Client: A lysine on one loop of my target, a spore coat protein from Bacillota, sits against the CDR3 of my nanobody. What does the surface around it ask of a binder?

The target is: MNQKIVNMIEAYQEDKDFFGAIKNEDINKVEKELAIKIPEQYRDFILKYGSGGICGVDIEGVEGELGSSMLQATKRYRELGLANEYIVVYDLGEYVLCMDTSDTEEDSKVYSWERTSKKPELRYDSFDDFLEDYFQEAIDNY

The starting nanobody, numbered sequentially along its chain, is: DVQLQESGGGLVQAGGSLRLSCAASGSIDSFYWLGWWRQAPGKEREFVARITTDGTSYLADSVKGRFTISIDSAENTLALQMNRLKPEDTAVYYCFAYNGNDYWGQGTQVTVSS

Modelled complex:
């Protein structure tokens, strides 16, 4: 996770903004259930923070014994037509931000998808670029 | 350390079929899931299919209805049945397994002539 994101979190986080640190084993259970490999930058976020965000941003993730909000969101949107290689990382209602897990060599392009679309649209080259932009925008409007 | 070895590639006419196999040196049931990727010359590696060890499978849209992925636990192999092959299916096909670590085979060439 890049240092700019860490600095934004340290400056703006409030109590209960994040679930908290997660063990690799909890992430591996999600990878087994969805038959995916979680991209490295997103995995690093989950390991340190579980799920959540600052200033009203609420990133899907893993919540230890409580399960995984990312798993549940991904299953729900797969039933609505999202292709099975994608995982949902942020649910905005009108559309979701999702990541393509079928490219096991590349870390972390982020796409937007809405139910009426046939295919997700590329928005960010990495999870950290997405997270930085969304946190900065949320800070600017908070 | 797990090793994966593909077999069953070759040359086939369009409309034909091939069955790829992937043998694993360790128990295939120890993985979270396995799959097949392919790479055509000058293109990025692309997803073909994956399967959990309990038999749930996912296929890329470009191969749905033509390809089937399966596990034979008794033979300790992963298989890809490829039917109605098209020239666009020409690629090196790679077996992949995941248990928290990545394991790749060396690849097998599939060539589909028109």
């Amino acid at each position: 996770m890049n240092q700019k994101i860490v600095n934004m979190i340290e400056a703006y986080q409030e109590d209960k903004d994040f679930f908290g640190a997660i063990k690799n084993e909890d992430i591996n259970k999600v990878e087994k259930e969805l038959a995916i490999k979680i991209p490295e930058q997103y995995r690093d976020f989950i390991l340190k923070y579980g799920s959540g965000g600052i200033c009203g941003v609420d990133i899907e993730g893993v919540e230890g014994e409580l399960g995984s909000s990312m798993l549940q969101a991904t299953k729900r949107y797969r039933e609505l037509g999202l292709a099975n290689e994608y995982i949902v990382v942020y649910d905005l209602g009108e559309y979701v931000l999702c990541m393509d897990t079928s490219d096991t060599e590349e870390d972390s392009k982020v796409y937007s998808w809405e139910r009426t679309s046939k295919k997700p649209e590329l928005r960010y080259d990495s999870f950290d670029d997405f997270l930085e932009d969304y946190f900065q925008e949320a800070i600017d409007n908070y | 350390d797990v090793q994966l070895q593909e077999s069953g590639g070759g040359l086939v006419q369009a409309g034909g079929s091939l069955r790829l196999s992937c043998a694993a040196s360790g128990s295939i049931d120890s993985f979270y899931w396995l799959g097949w990727w392919r790479q055509a010359p000058g293109k990025e590696r692309e997803f073909v299919a994956r399967i959990t060890t309990d038999g749930t499978s996912y296929l890329a849209d470009s191969v749905k209805g033509r390809f089937t992925i399966s596990i034979d636990s008794a033979e300790n192999t992963l298989a890809l049945q490829m039917n109605r092959l098209k020239p666009e299916d020409t690629a090196v096909y790679y077996c992949f397994a995941y248990n928290g670590n990545d394991y790749w085979g060396q690849g097998t060439q599939v060539t589909v002539s028109s």

Consultant: That is the target's Lys37, which meets the binder's Tyr98 and forms a salt bridge with its Asp102. Binder Tyr32 lies against a target helix at Asn28 and Lys32, while Trp33 and CDR2 cover the loop at Ala35 and Ile36. The framework reaches another target loop around Ser102. All structures and binding effects here are computed, and none of these nanobodies has been made or assayed.

Client: What happens with p.Trp33Tyr in CDR1 and p.Tyr98Trp in CDR3?

Consultant: Predicted affinity decreases sharply. Trp33 covers target Ala35 and Ile36 and hydrogen-bonds to the Ile36 backbone, and Tyr98 hydrogen-bonds to target Glu31. The variant cannot be placed reliably, so neither replacement can be singled out.

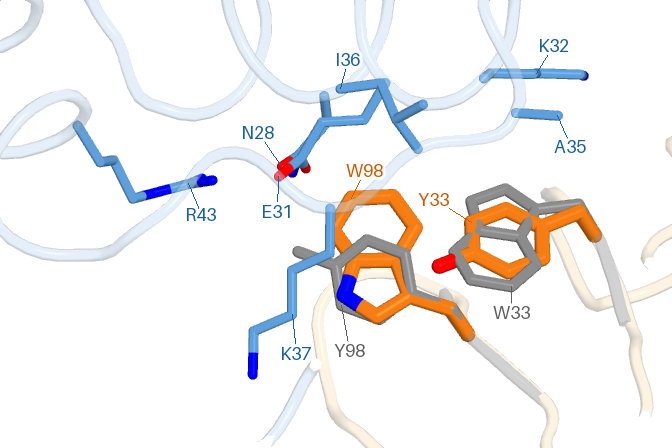
p.Trp33Tyr and p.Tyr98Trp laid onto the earlier pose near target Glu31, Ala35, Ile36 and Lys37, with old side chains gray, new ones orange and target residues blue. Here and below, any dashes link polar atoms that lie close in one sampled model; the text counts only contacts that most of the models share.

Client: And p.Trp33Tyr with p.Phe96Tyr, at the base of CDR3?

Consultant: This pair scores above the start and becomes the working design. Tyr33 still covers target Ala35 and Ile36, without the backbone hydrogen bond. Tyr96 grazes target Lys37, where phenylalanine had no steady partner. Binder Tyr32 trades its hydrogen bond to Asn28 for contact with Glu31, and Arg50 and Tyr58 ease off Ala35. These shifts don't clearly explain the gain, but they show Tyr33 can fit, which casts suspicion on Trp98 in the previous variant.

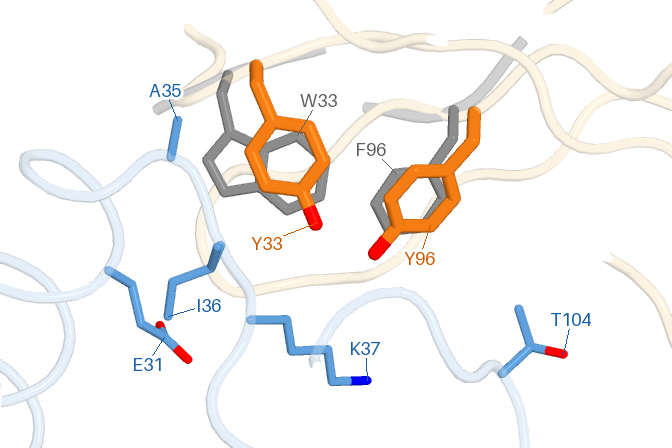
p.Trp33Tyr and p.Phe96Tyr with target Ala35, Ile36 and Lys37.

Client: How about p.Tyr33Ile with p.Arg50Phe, in CDR2?

Consultant: The combination is predicted to be highly damaging, and no dependable complex emerges. It removes the ring over target Ala35 and Ile36, along with Arg50's hydrogen bonds to the backbone of Ala35 and Asn84, which phenylalanine cannot supply. Either loss could be responsible.

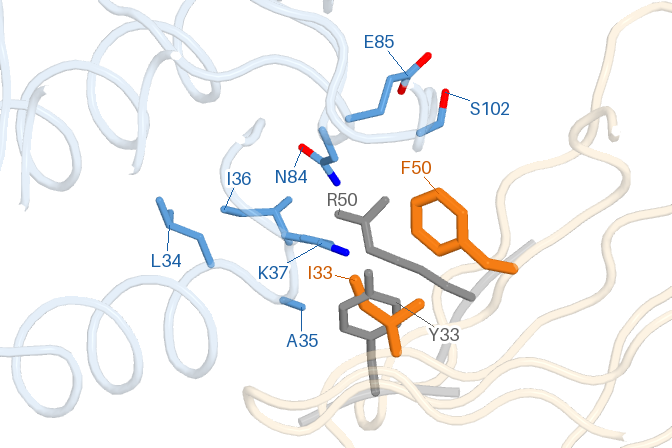
p.Arg50Phe and p.Tyr33Ile beside target Ala35, Ile36 and Asn84.

Client: What about p.Arg50Lys alone?

Consultant: Predicted affinity increases, and Lys50 joins the working design. Lysine keeps the hydrogen bond to the target's Ala35 backbone and gives up the one to Asn84. Arginine's charge lay close to target Arg78, and lysine's does not, so the gain plausibly comes from keeping a donor while easing repulsion.

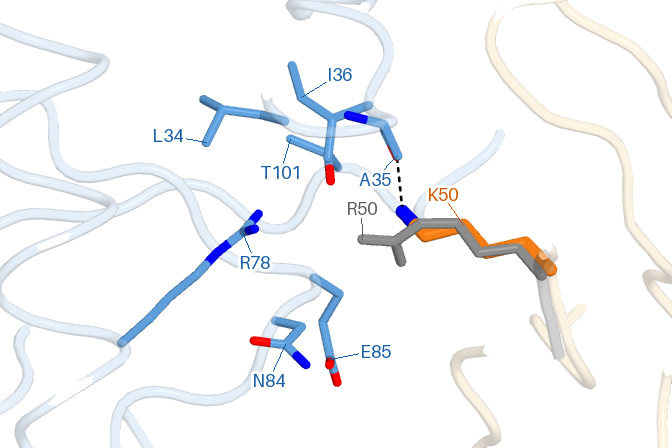
p.Arg50Lys with target Ala35, Arg78 and Asn84.

Client: What does p.Tyr32Thr do in CDR1?

Consultant: It scores below the working design. Tyrosine spans Asn28, Glu31 and Lys32 on the target helix, while threonine no longer reaches Asn28. Binder Tyr58 regains contact with Ala35, but that apparently doesn't make up for the ring's broad surface.

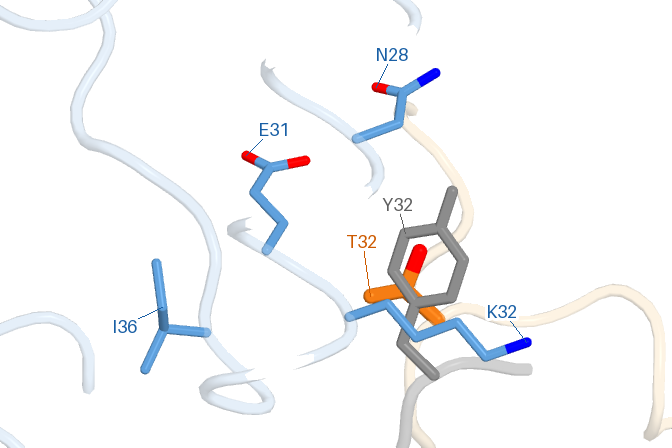
p.Tyr32Thr against target Asn28, Glu31 and Lys32.

Client: And p.Tyr33Trp with p.Tyr98Ile?

Consultant: Predicted affinity decreases. Trp33 restores the hydrogen bond to the target's Ile36 backbone, and Lys50 settles against Ala35. Ile98 still touches target Lys37 but loses both the hydrogen bond and the contact with Glu31, which binder Tyr32 also leaves. Losing Glu31 is a plausible cost, though the replacements aren't separated.

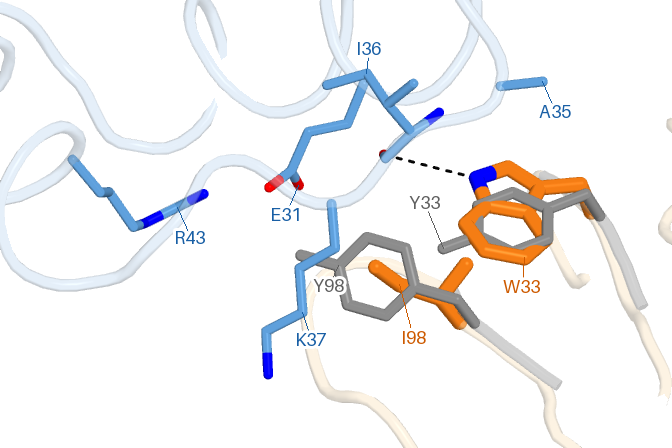
p.Tyr33Trp and p.Tyr98Ile near target Glu31, Ala35, Ile36 and Lys37.

Client: What if the only change is p.Tyr98Gly?

Consultant: That is predicted to be severely damaging, and the binder's position becomes uncertain. Glycine offers neither a ring to lie against target Glu31 and Lys37 nor a hydroxyl to bond with Glu31, and it may also loosen CDR3. Tyr98 looks like an anchor.

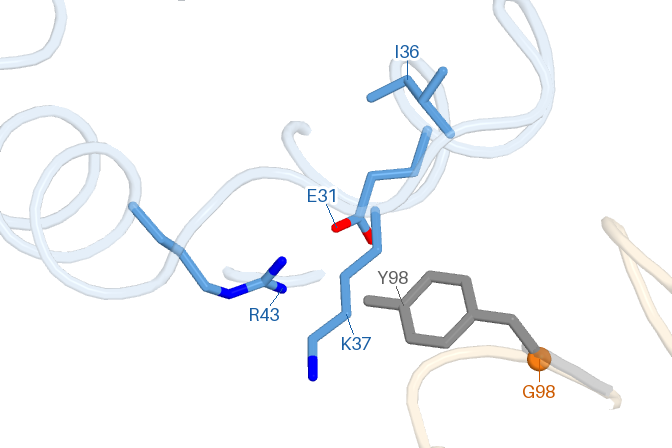
p.Tyr98Gly laid onto the earlier pose, with target Glu31 and Lys37.

Client: How do p.Tyr32Leu and p.Tyr96Leu fare together?

Consultant: They score far below the working design, with no trustworthy placement. Tyr32 has broad contact with the target helix, whereas Tyr96 only skims Lys37. That suggests position 32 is the greater loss, but Leu96 could also disturb the base of CDR3.

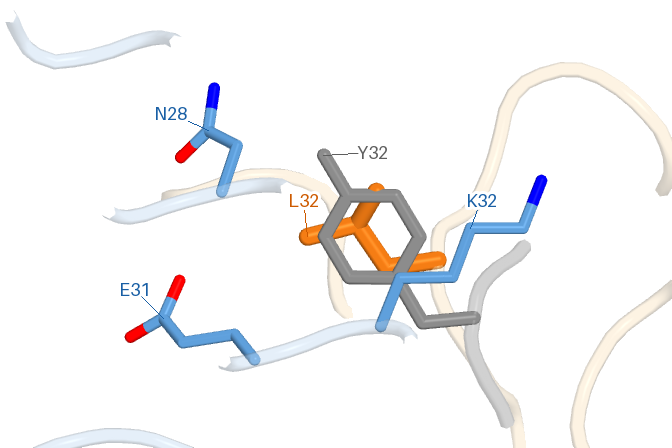
p.Tyr32Leu beside target Asn28, Glu31 and Lys32.

Client: What about p.Gly100Ser, within CDR3?

Consultant: It is predicted to be tolerated, with no real change, so Gly100 stays. Glycine just brushes target Asn28, and serine hydrogen-bonds to it. A new bond at the edge of an interface may merely replace one to water.

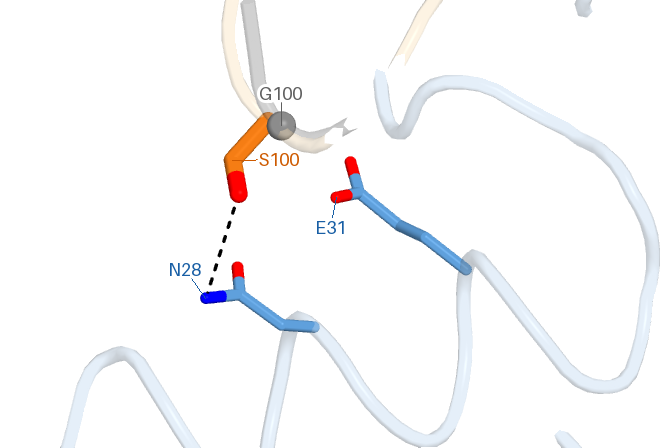
p.Gly100Ser with target Asn28 and Glu31.

Client: And p.Tyr96Lys?

Consultant: This replacement is predicted to be advantageous and enters the working design. Where tyrosine only skimmed target Lys37, lysine rests against target Asp103 and forms a salt bridge. Binder Trp37 shifts toward Asp103, and both it and Trp104 leave target Thr104. Like charges also draw close: binder Lys96, Asp102 and Glu44 near target Lys37, Asp103 and Glu106, respectively. The new bridge seems to outweigh them.

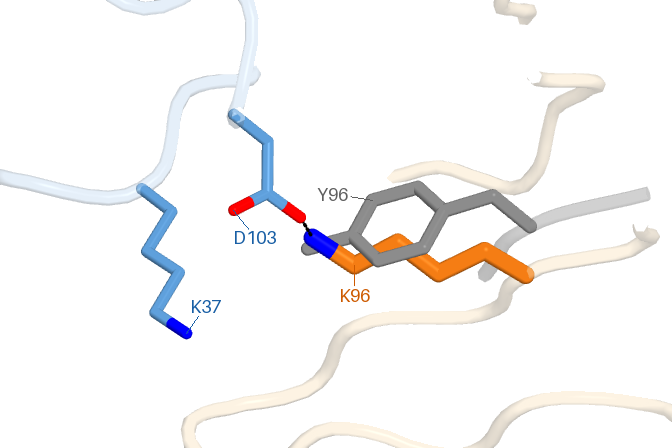
p.Tyr96Lys with target Lys37 and Asp103.

Client: What does p.Asp102Glu do, late in CDR3?

Consultant: Predicted affinity decreases. The longer acid keeps the salt bridge to target Lys37 but no longer lies snugly against it. The framework shifts too: Trp37 leaves target Asp103, Glu44 moves from Glu105 toward Asp103, and Arg45 and Trp104 meet Thr104. The extra length may disturb the fit in this setting.

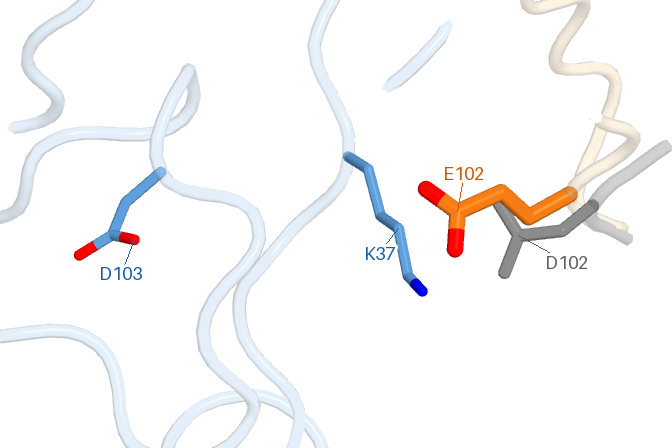
p.Asp102Glu with target Lys37 and Asp103.

Client: And p.Lys50Val?

Consultant: The variant scores far below the working design and has no well-defined binding mode. Valine is short and cannot donate lysine's hydrogen bond to the target's Ala35 backbone. Together with the arginine and phenylalanine variants, this suggests position 50 needs a long donor.

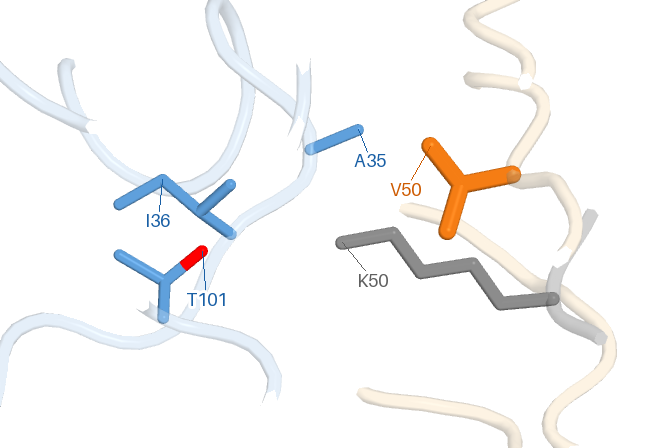
p.Lys50Val near target Ala35, Ile36 and Thr101.

Client: What if p.Asp102Glu comes with p.Tyr32Phe?

Consultant: Predicted affinity is essentially unchanged, and the working design stands. Phe32 covers target Asn28, Glu31 and Lys32 as tyrosine does, so the hydroxyl appears dispensable. Here Glu102 keeps both the salt bridge and close contact with Lys37. The contacts don't reveal why it fits better alongside Phe32.

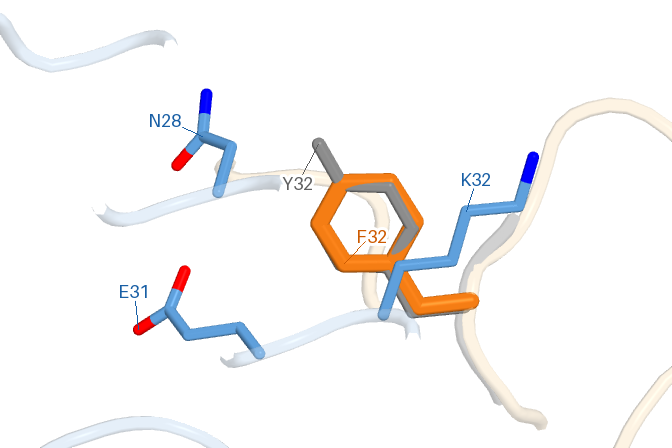
p.Tyr32Phe against target Asn28, Glu31 and Lys32.

Client: How about p.Asn99Asp, in CDR3?

Consultant: It scores level with the working design and isn't kept. Neither side chain has a steady target partner, so the added charge has little to act on. Binder Phe47 loses contact with target Ser102 at no evident cost.

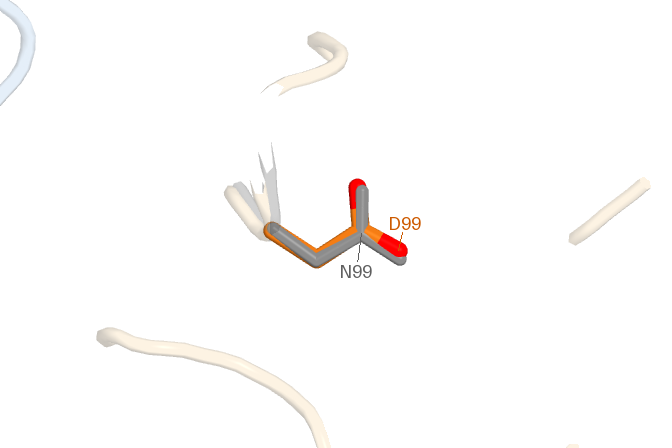
p.Asn99Asp, with no target residue close enough to be drawn.

Client: And p.Tyr98Glu next door?

Consultant: Predicted affinity decreases steeply, and the complex can no longer be modelled with confidence. An acid might seem to suit target Lys37, but it removes the ring and would put a negative charge beside Glu31, to which tyrosine donates a hydrogen bond.

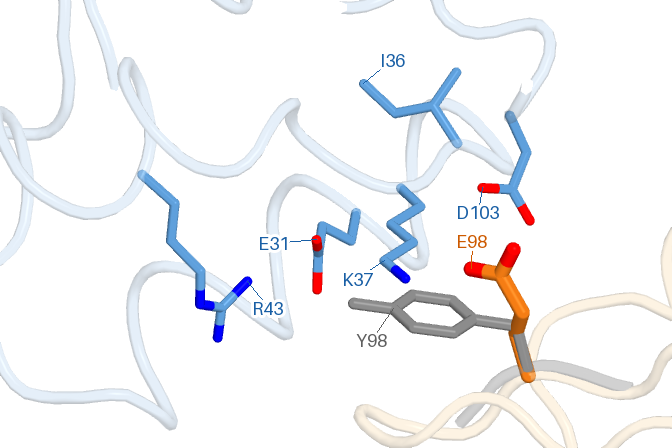
p.Tyr98Glu laid onto the earlier pose, with target Glu31, Lys37 and Asp103.

Client: What about p.Tyr32Glu with p.Thr52Tyr, in CDR2?

Consultant: The pair is predicted to be very damaging, and the binder adopts a different pose. Glu32 leaves the helix for target Thr116. Thr52 had only slight contact with Ala35, while Tyr52 hydrogen-bonds to target Glu114 and lies against Arg115 and Thr116. An acid near Glu31 or extra bulk near Ala35 could each disfavor the original site.

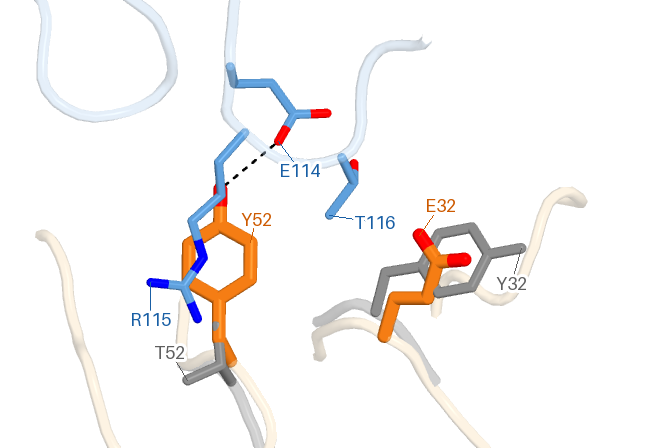
p.Tyr32Glu and p.Thr52Tyr with target Glu114, Arg115 and Thr116, the old binder laid onto the new pose.

Client: What happens with p.Tyr58Phe, also in CDR2?

Consultant: It scores below the working design. Both rings rest against target Asn84, so the contacts don't explain the drop. The hydroxyl may suit these polar surroundings, but that is a guess.

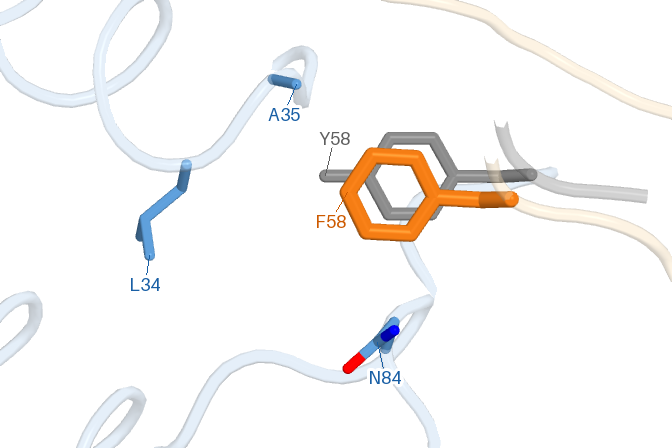
p.Tyr58Phe near target Leu34, Ala35 and Asn84.

Client: And p.Tyr32Phe with p.Asp102Leu?

Consultant: Predicted affinity decreases greatly. Phe32 keeps its helix contacts, and Leu102 touches target Lys37 but cannot form the salt bridge. Binder Trp37 and Glu44 also lose contact with target Asp103 and Glu105. Since Phe32 with Glu102 is predicted to be tolerated, the missing acid is the likely cause.

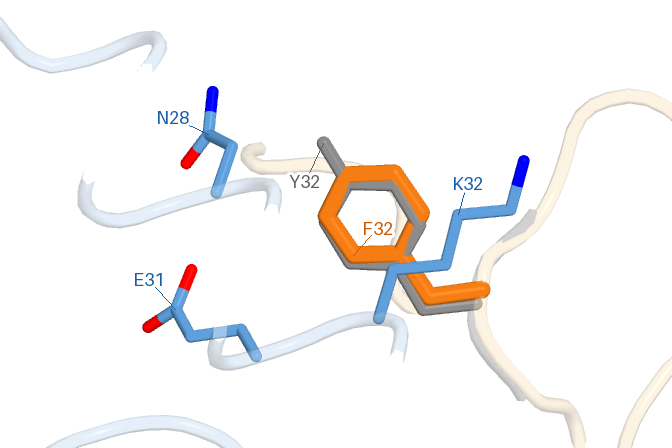
p.Tyr32Phe with target Asn28, Glu31 and Lys32.

Client: Which design comes out best overall?

Consultant: The one carrying p.Trp33Tyr, p.Arg50Lys and p.Phe96Lys, the last reached by way of tyrosine. It scores far above the start, and its interface is predicted with confidence.

Its sequence is: DVQLQESGGGLVQAGGSLRLSCAASGSIDSFYYLGWWRQAPGKEREFVAKITTDGTSYLADSVKGRFTISIDSAENTLALQMNRLKPEDTAVYYCKAYNGNDYWGQGTQVTVSS

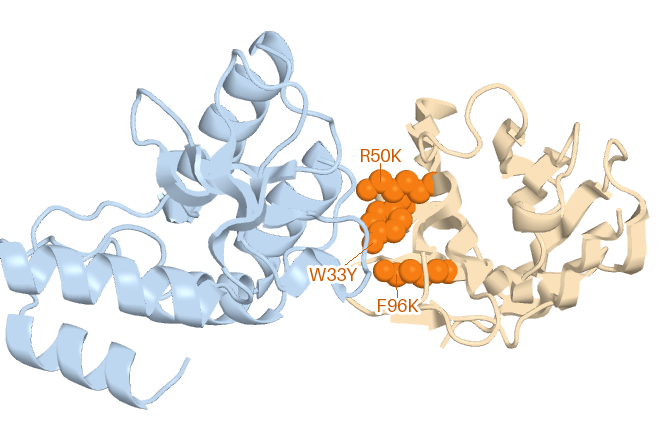
The whole final complex, with the target pale blue, the binder pale orange and side chains that differ from the start as orange spheres.

Client: So what does this target want from a binder?

Consultant: The predictions favor aromatic rings over its helix and the adjoining loop. Binder position 98 does best with tyrosine, which lies against target Glu31 and Lys37 and hydrogen-bonds to Glu31. Position 32 suits tyrosine, and apparently phenylalanine, across Asn28, Glu31 and Lys32. Tyr33 covers Ala35 and Ile36, though its advantage over tryptophan is not isolated, and Tyr58 is preferred to phenylalanine at Asn84.

They also favor well-placed charged side chains: lysine at binder position 50 donating to the Ala35 backbone while staying clear of Arg78, lysine at 96 pairing with target Asp103, and an acid at 102, most dependably aspartate, pairing with target Lys37. The replacements at 99 and 100 bring no predicted gain. The changes to avoid are losing the ring at 32 or 98, placing an acid beside target Glu31, and putting a hydrophobic side chain at 50 or 102.